User: How does an antibody grip a surface that mixes acidic, basic and aromatic side chains with exposed backbone? That is the problem at this site on a bacterial Immunity protein 35 domain-containing protein.

Target: MSDCEKQLRDMCKQYAKEARAGDMRFYPLNYGDEEDHYEAYSIRYIIDGSGKYLGAKLMIAGGGPNVWVDTFEGEIQGFWGSDKCSFPIYDYEYIDDYWEEMYKCLS

Starting antibody Fv: VH: DVQLQESGPSLVKPSQTLSLTCSVTGDTSRLPLFSWIRKFPGNRLEYMGYVSYSGFTYYNPSLKSRISITRDTSKNQYYLDLNSVTTEDTATYYCANLKYGYWGQGTLVTVSA VL: DIVLTQSPATLSVTPGNSVSLSCRASQSVGNQLHWYQQKSHESPRLLIKFATTLESGIPSRFSGSGSGTDFTLSINSVETEDFGMYFCQQLYDLPPTFGGGTKLEIK

In silico complex, binder last:
């Protein structure tokens, strides 16, 4: 495994551990005391043919490795060149609920 | 509701490849991850790996490179291949979605000469 | 891998009495500890998720407690339908791991 691939995997594994633990850095509506939370540099909504929200993808790291929170798949997904990895979150409803509300506000 | 059903041979000879299918029916719109888990004689459970809807995989290092998990999303089917089996691979094999606690009924696979 | 140690291995109880089953993790798993019941010839049934949250449809005589490394499943007033195997499972780190189980049997 290359050093870059290992670094990507370690980064994504750590994000996934944090998200599984309910880390509020993944919940950006904590405006009053938001000193340290992950910014979404890119936001993609996943919907069905009728416009029903199914999930969202949030890019939380970019520039070099790209790391996404995917609430449809329930994963942290990482990409760096041709390298990619994923780690499951399992307990991601708190993240998904936030972005579902954001989607509803687009109308 | 969601139902999972494992299928495949119940008897496999040593050194062959064990191949199983998980068929998923019902409302699968929010069920993107499916795992394979096995239960050995004596009630020990071992997590084997998963495949995501997008095709990401994880394999338990204990299975090294013997394991492959794939899927066909158009059929809602998920596949387990375990190479070079021995009698120690005799177990009941389950597919599952661990977020919601949905498990198939399990299929017993015996590895015997 | 995170090792989950369940005790006792077998617990004999007269219906109507209350019992507690123990699960100890080799390192902290926060609240990422789940409890399953498995009866003979059946698939596992999720009882408790995230250490303390009762799964929908599970009788209220079941409860979970603990965090970190020490977890307890309690059954208040055991009923005849409760006999079988009980497993704990962690989803904190990959691979997910399971305890060795506690067999609950009629005294």
């Amino acid at each position: 495994m290359s050093d870059c691939e290992k670094q990507l995997r370690d980064m994504c594994k750590q994000y996934a551990k944090e998200a599984r633990a309910g880390d509020m850095r993944f919940y950006p509506l904590n405006y009053g005391d938001e000193e340290d939370h992950y910014e979404a540099y890119s936001i993609r909504y996943i919907i069905d043919g009728s416009g029903k929200y199914l999930g969202a993808k949030l890019m939380i790291a970019g520039g070099g490795p790209n790391v996404w929170v995917d609430t449809f798949e329930g994963e942290i997904q990482g990409f760096w060149g041709s390298d990619k990895c994923s780690f499951p979150i399992y307990d991601y409803e708190y993240i998904d609920d936030y972005w579902e509300e954001m989607y509803k506000c687009l109308s | 509701d969601v139902q999972l059903q494992e299928s495949g041979p119940s008897l496999v000879k040593p050194s062959q490849t064990l191949s199983l299918t998980c068929s998923v029916t019902g409302d699968t719109s929010r069920l993107p991850l499916f795992s394979w888990i096995r239960k050995f004689p004596g009630n020990r459970l071992e997590y084997m790996g998963y495949v995501s809807y997008s095709g990401f995989t994880y394999y338990n290092p204990s299975l090294k490179s013997r394991i492959s998990i794939t899927r066909d999303t158009s059929k809602n089917q998920y596949y387990l291949d375990l190479n070079s089996v021995t009698t120690e691979d005799t177990a009941t094999y389950y597919c599952a979605n661990l977020k919601y606690g949905y498990w198939g009924q399990g299929t017993l696979v015996t590895v015997s000469a | 891998d995170i090792v989950l140690t369940q005790s006792p291995a077998t617990l004999s109880v007269t219906p109507g009495n209350s019992v507690s089953l123990s699960c100890r993790a080799s390192q902290s798993v926060g609240n990422q500890l789940h409890w399953y019941q498995q009866k003979s010839h059946e698939s596992p049934r999720l009882l408790i998720k995230f250490a303390t949250t009762l799964e929908s449809g599970i009788p209220s005589r079941f409860s979970g407690s603990g965090s970190g490394t020490d977890f307890t499943l309690s059954i208040n007033s055991v009923e005849t339908e409760d006999f079988g195997m009980y497993f704990c499972q962690q989803l904190y780190d990959l691979p997910p791991t399971f305890g060795g189980g506690t067999k609950l049997e009629i005294k």

Model: It must cover nonpolar surface while finding partners for the polar groups it buries. H: and L: mark the binder's heavy and light chains, numbered sequentially; unprefixed residues are the target's. Every structure and binding outcome here is computed, not measured.

User: In the first trial, how does H:Phe56 to Tyr affect recognition?

Model: Predicted recognition is essentially the same. Either ring in CDR-H2 rests against Gln77, Phe79, Lys84 and Ser86, though tyrosine loses touch with Cys85. The hydroxyl finds no evident partner. The starting design remains the template, meaning the best design so far, on which each change is made.

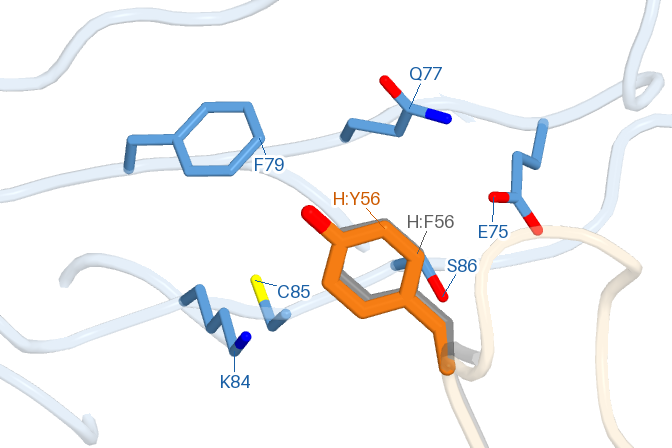
H:Phe56 to Tyr near Gln77, Phe79 and Ser86, with the old side chain gray, the new one orange and target residues blue. These views use one predicted model apiece and draw its polar contacts as dashes; the description keeps to bonds found in a majority of the models.

User: Before I order H:Phe56 to Ile, does it hurt binding?

Model: Yes, predicted binding suffers. Phenylalanine lies across the target's strands, whereas isoleucine cannot be placed reliably. A flat ring may suit this surface better than a branched chain, but that is only an inference.

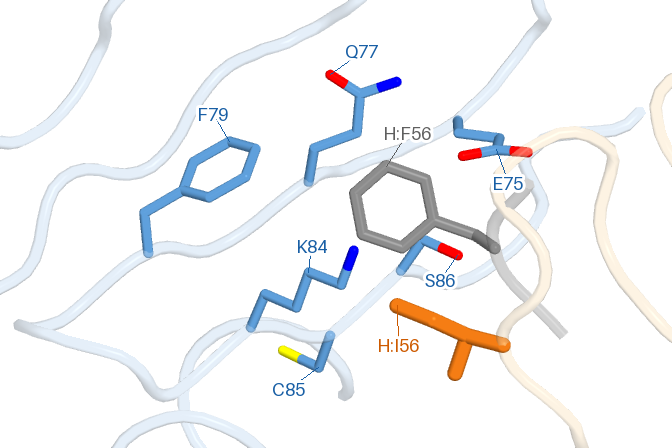
H:Phe56 to Ile near Gln77, Phe79 and Ser86.

User: Does L:Gly30 to Tyr improve binding, or is it a liability?

Model: It improves predicted binding and joins the template. Glycine in CDR-L1 makes no lasting contact, while tyrosine reaches Ala21 on a target helix. Covering that small nonpolar patch seems worthwhile, even though L:Asp93 loses its salt bridges to Lys13 and Lys17.

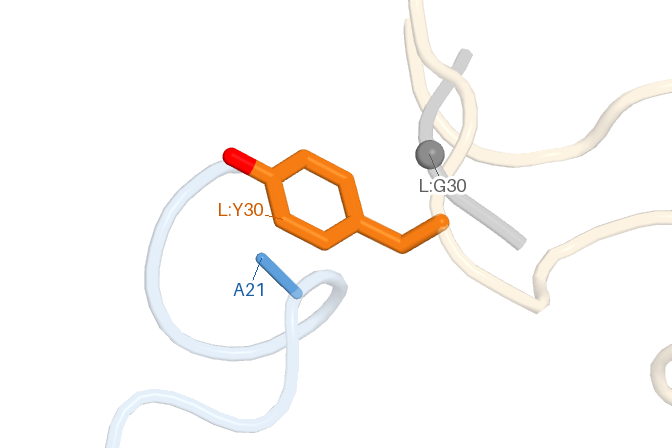
L:Gly30 to Tyr near Ala21.

User: After H:Pro32 to Leu, does the antibody bind more or less avidly?

Model: Apparently neither in the model, so proline stays. Leucine extends this CDR-H1 contact from Glu73 to Phe72 as well, but H:Tyr53 loses its hold on Glu73. The gain and loss may cancel.

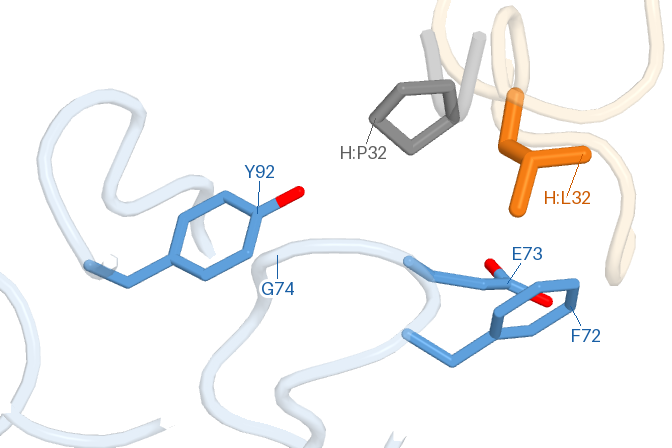
H:Pro32 to Leu near Phe72 and Glu73.

User: If built, would H:Leu33 to Gln beat the template?

Model: Most likely, by the prediction, and it is carried forward. Leucine in CDR-H1 leans on Pro88; glutamine instead hydrogen-bonds to the backbone of Gly74 and Ile89. H:Tyr50 and H:Ser52 also gain hydrogen bonds to Glu75. An amide, both donor and acceptor, probably satisfies backbone groups that a hydrocarbon cannot.

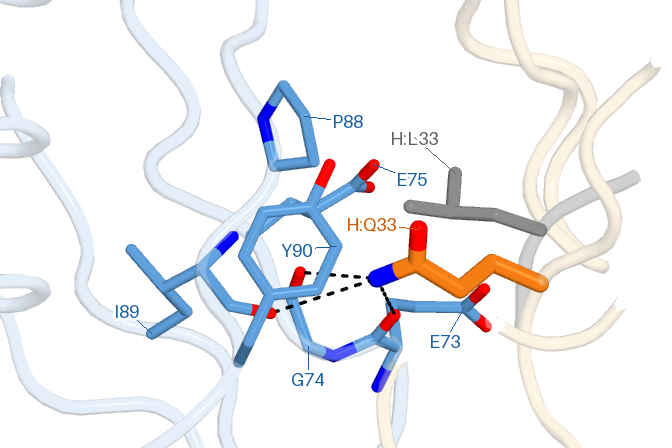
H:Leu33 to Gln near Gly74, Pro88 and Ile89.

User: Does H:Leu98 to Phe weaken the interaction?

Model: Yes, the computed interaction weakens. Both side chains sit against Tyr90 from CDR-H3, so the contacts do not explain the loss.

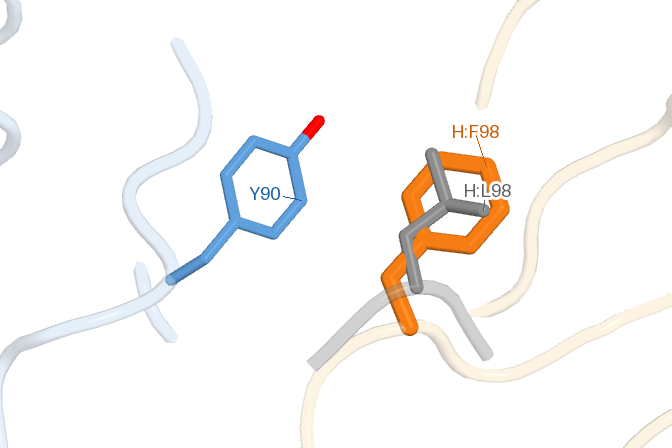
H:Leu98 to Phe near Tyr90.

User: What does H:Tyr53 to Phe do to recognition?

Model: Modelled recognition looks about the same, and the template keeps tyrosine. This CDR-H2 residue bonds to Glu73 through its own backbone, which presumably makes the hydroxyl dispensable.

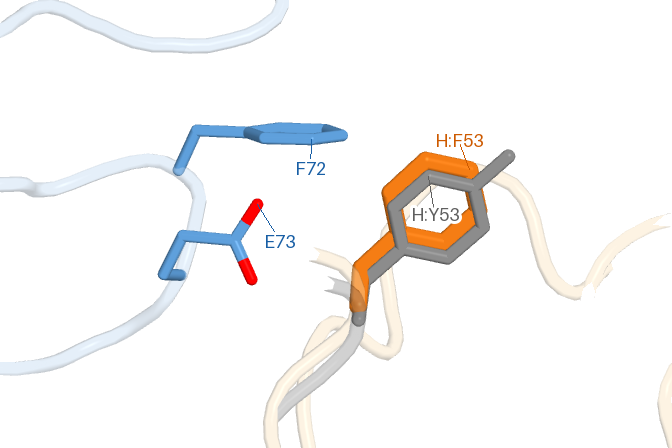
H:Tyr53 to Phe near Phe72 and Glu73.

User: Would I hurt binding by ordering L:Tyr30 to Asp?

Model: Yes, binding is expected to suffer. Aspartate gives up Ala21 without finding a stable partner, and L:Gln32 loses its hydrogen bond to the Arg20 backbone. Like glycine, it seems to lack the reach and nonpolar surface to cover this patch.

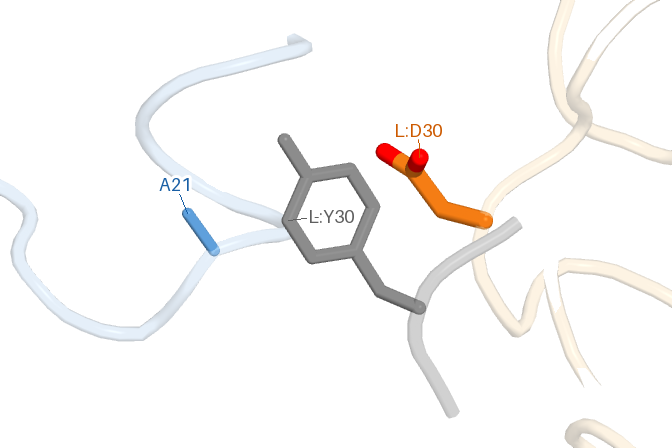
L:Tyr30 to Asp near Ala21.

User: Is L:Tyr92 to Asp an improvement or a liability?

Model: It is a predicted liability. This CDR-L3 position keeps its backbone hydrogen bond to Arg20 and adds a salt bridge there, but stops covering Lys17 and Ala21. Several heavy-chain hydrogen bonds also rearrange. The charge pair apparently cannot repay the loss of the ring.

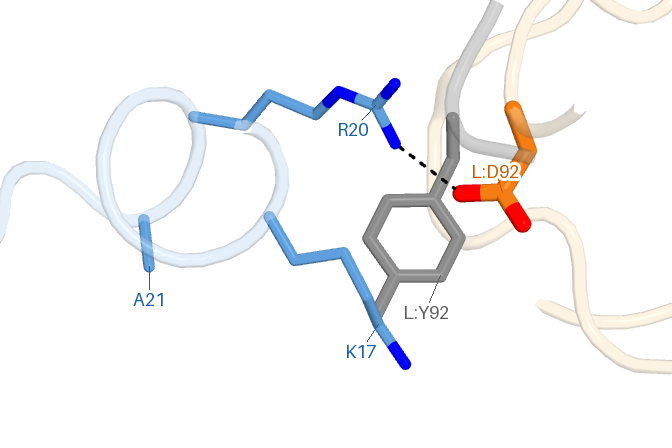
L:Tyr92 to Asp near Lys17, Arg20 and Ala21.

User: With L:Phe50 to Met, is binding more or less avid?

Model: Neither, it seems; computed binding is about level, and phenylalanine stays. Methionine in CDR-L2 still meets Asp91 but leaves Tyr90, and L:Gln32 loses a hydrogen bond to Asp91. Those lost contacts may contribute little.

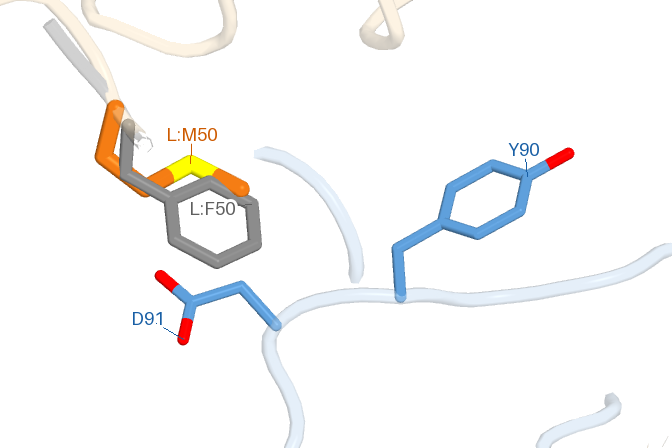
L:Phe50 to Met near Tyr90 and Asp91.

User: Would a variant with H:Tyr50 to Asn outdo the template?

Model: Probably not; it is predicted to fall short. Tyrosine in CDR-H2 hydrogen-bonds to Glu75 and Ser86 while resting on Pro88. Asparagine only grazes Pro88 and, although polar, is probably too short to make those bonds.

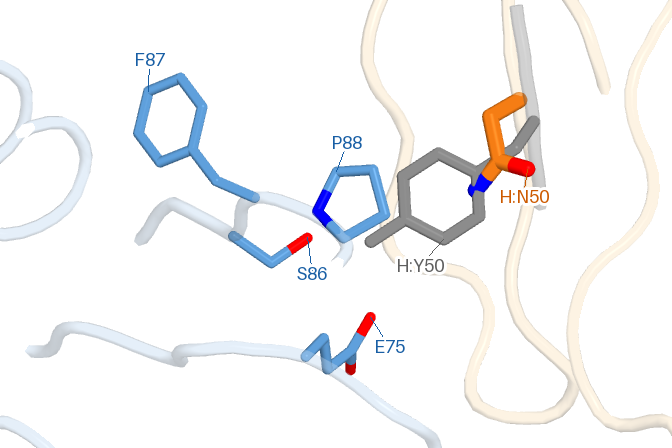
H:Tyr50 to Asn near Glu75, Ser86 and Pro88.

User: Does H:Tyr50 to Val loosen the interaction?

Model: Yes, the modelled interaction weakens. Valine makes neither hydrogen bond and hardly reaches Pro88. Together, the two trials suggest that this position needs tyrosine's combination of length, ring and polar tip.

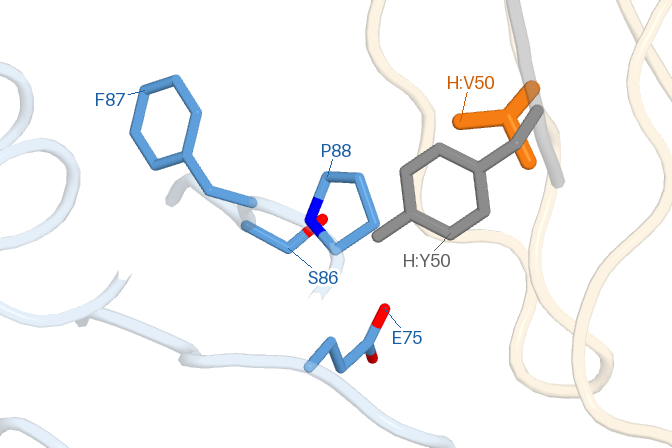
H:Tyr50 to Val near Glu75, Ser86 and Pro88.

User: How does recognition respond to H:Gln33 to His?

Model: Predicted recognition suffers. Histidine trades the bonds to the Gly74 and Ile89 backbone for bonds to Glu75 and the Glu73 backbone. Meanwhile H:Tyr50 loses its hydrogen bonds to Glu75 and Ser86, and H:Ser52 its bond to Glu73. The rigid ring seems to find partners at its neighbours' expense.

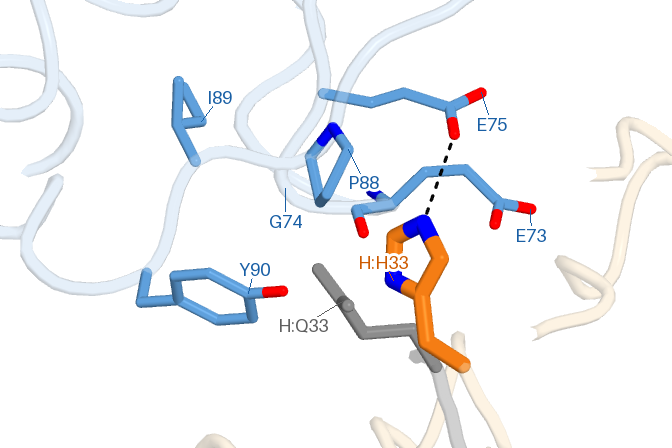
H:Gln33 to His near Glu73, Gly74, Glu75 and Ile89.

User: Before H:Ser52 to Arg goes on the order sheet, does it hurt binding?

Model: Yes, predicted binding suffers badly. Serine in CDR-H2 hydrogen-bonds to both Glu73 and Glu75. Arginine forms a salt bridge with Glu75, but the antibody shifts on the target, and H:Gln33 and H:Tyr50 lose hydrogen bonds. The charge suits this acidic patch, but the bulk probably does not.

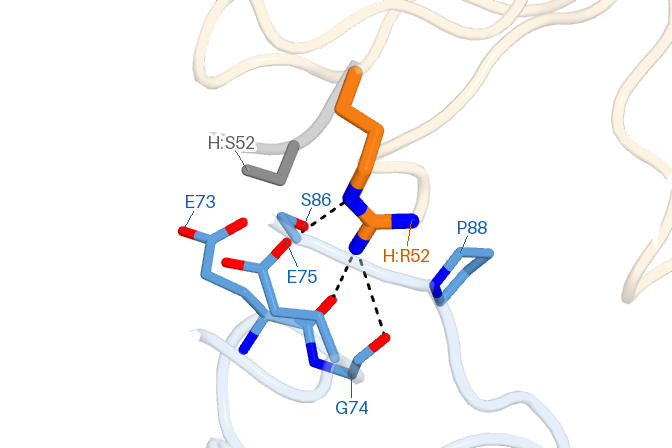
H:Ser52 to Arg near Glu73 and Glu75.

User: Is H:Ser52 to Tyr a help or a liability?

Model: It is a severe liability in the prediction. Tyrosine lies against Glu75 and bonds to the Gly74 backbone, giving up serine's bonds to the glutamates. H:Gln33 loses its bond to Gly74, and H:Tyr50 its bonds to Glu75 and Ser86. As with arginine, a large side chain appears to crowd the polar network.

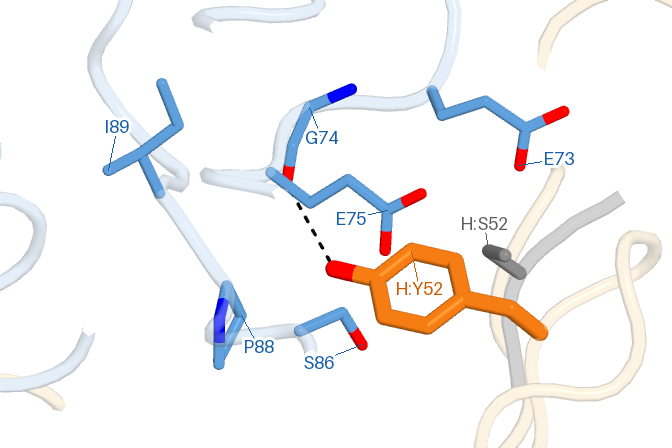
H:Ser52 to Tyr near Glu73, Gly74 and Glu75.

User: After L:Leu94 to Ser, does the antibody bind more or less avidly?

Model: More avidly, the model suggests, so the change enters the template. Leucine in CDR-L3 touches Arg20, Phe87 and Pro88. Serine keeps the Phe87 contact, hydrogen-bonds to Arg20 and bonds through its backbone to Lys13, while the L:Asp93 salt bridge moves from Lys17 to Lys13. A small polar residue may better suit this basic helix face.

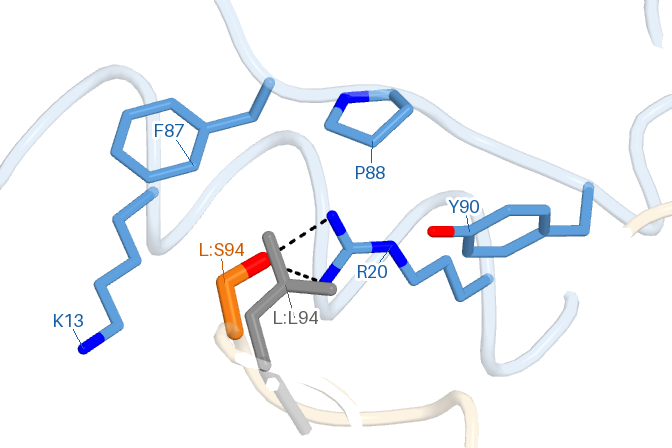
L:Leu94 to Ser near Lys13, Arg20 and Phe87.

User: Which design is best overall?

Model: The one combining L:Gly30 to Tyr, H:Leu33 to Gln and L:Leu94 to Ser. It is predicted to bind far better than the starting design, and its interface is modelled with confidence.

Its sequence: VH: DVQLQESGPSLVKPSQTLSLTCSVTGDTSRLPQFSWIRKFPGNRLEYMGYVSYSGFTYYNPSLKSRISITRDTSKNQYYLDLNSVTTEDTATYYCANLKYGYWGQGTLVTVSA VL: DIVLTQSPATLSVTPGNSVSLSCRASQSVYNQLHWYQQKSHESPRLLIKFATTLESGIPSRFSGSGSGTDFTLSINSVETEDFGMYFCQQLYDSPPTFGGGTKLEIK

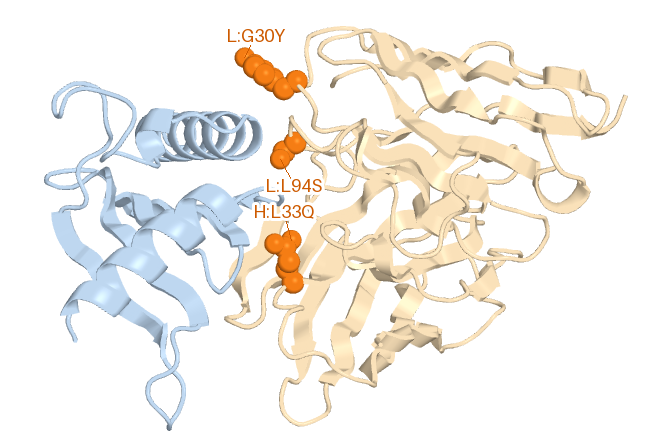
The final complex, with the target pale blue, the binder pale orange and side chains that differ from the start as orange spheres.

User: What does this target want from a binder?

Model: The predictions favor a closely fitted hydrogen-bond network around Glu73, Gly74 and Glu75. That means an amide at H:33 to meet the target's backbone, tyrosine at H:50 to reach Glu75 and Ser86, and a small serine at H:52. Around it, they favor an aromatic ring at H:56 across the strands and leucine over phenylalanine at H:98 against Tyr90. On the helix, they favor tyrosines at L:30 and L:92 covering Ala21, with serine at L:94 beside Arg20.

H:32, H:53 and L:50 each tolerate the one substitute tried. The predictions argue against bulk at H:52, short side chains at H:50, histidine at H:33 and aspartate in place of either helix-facing tyrosine. A new salt bridge here is not expected to make up for lost packing or a disrupted hydrogen-bond network.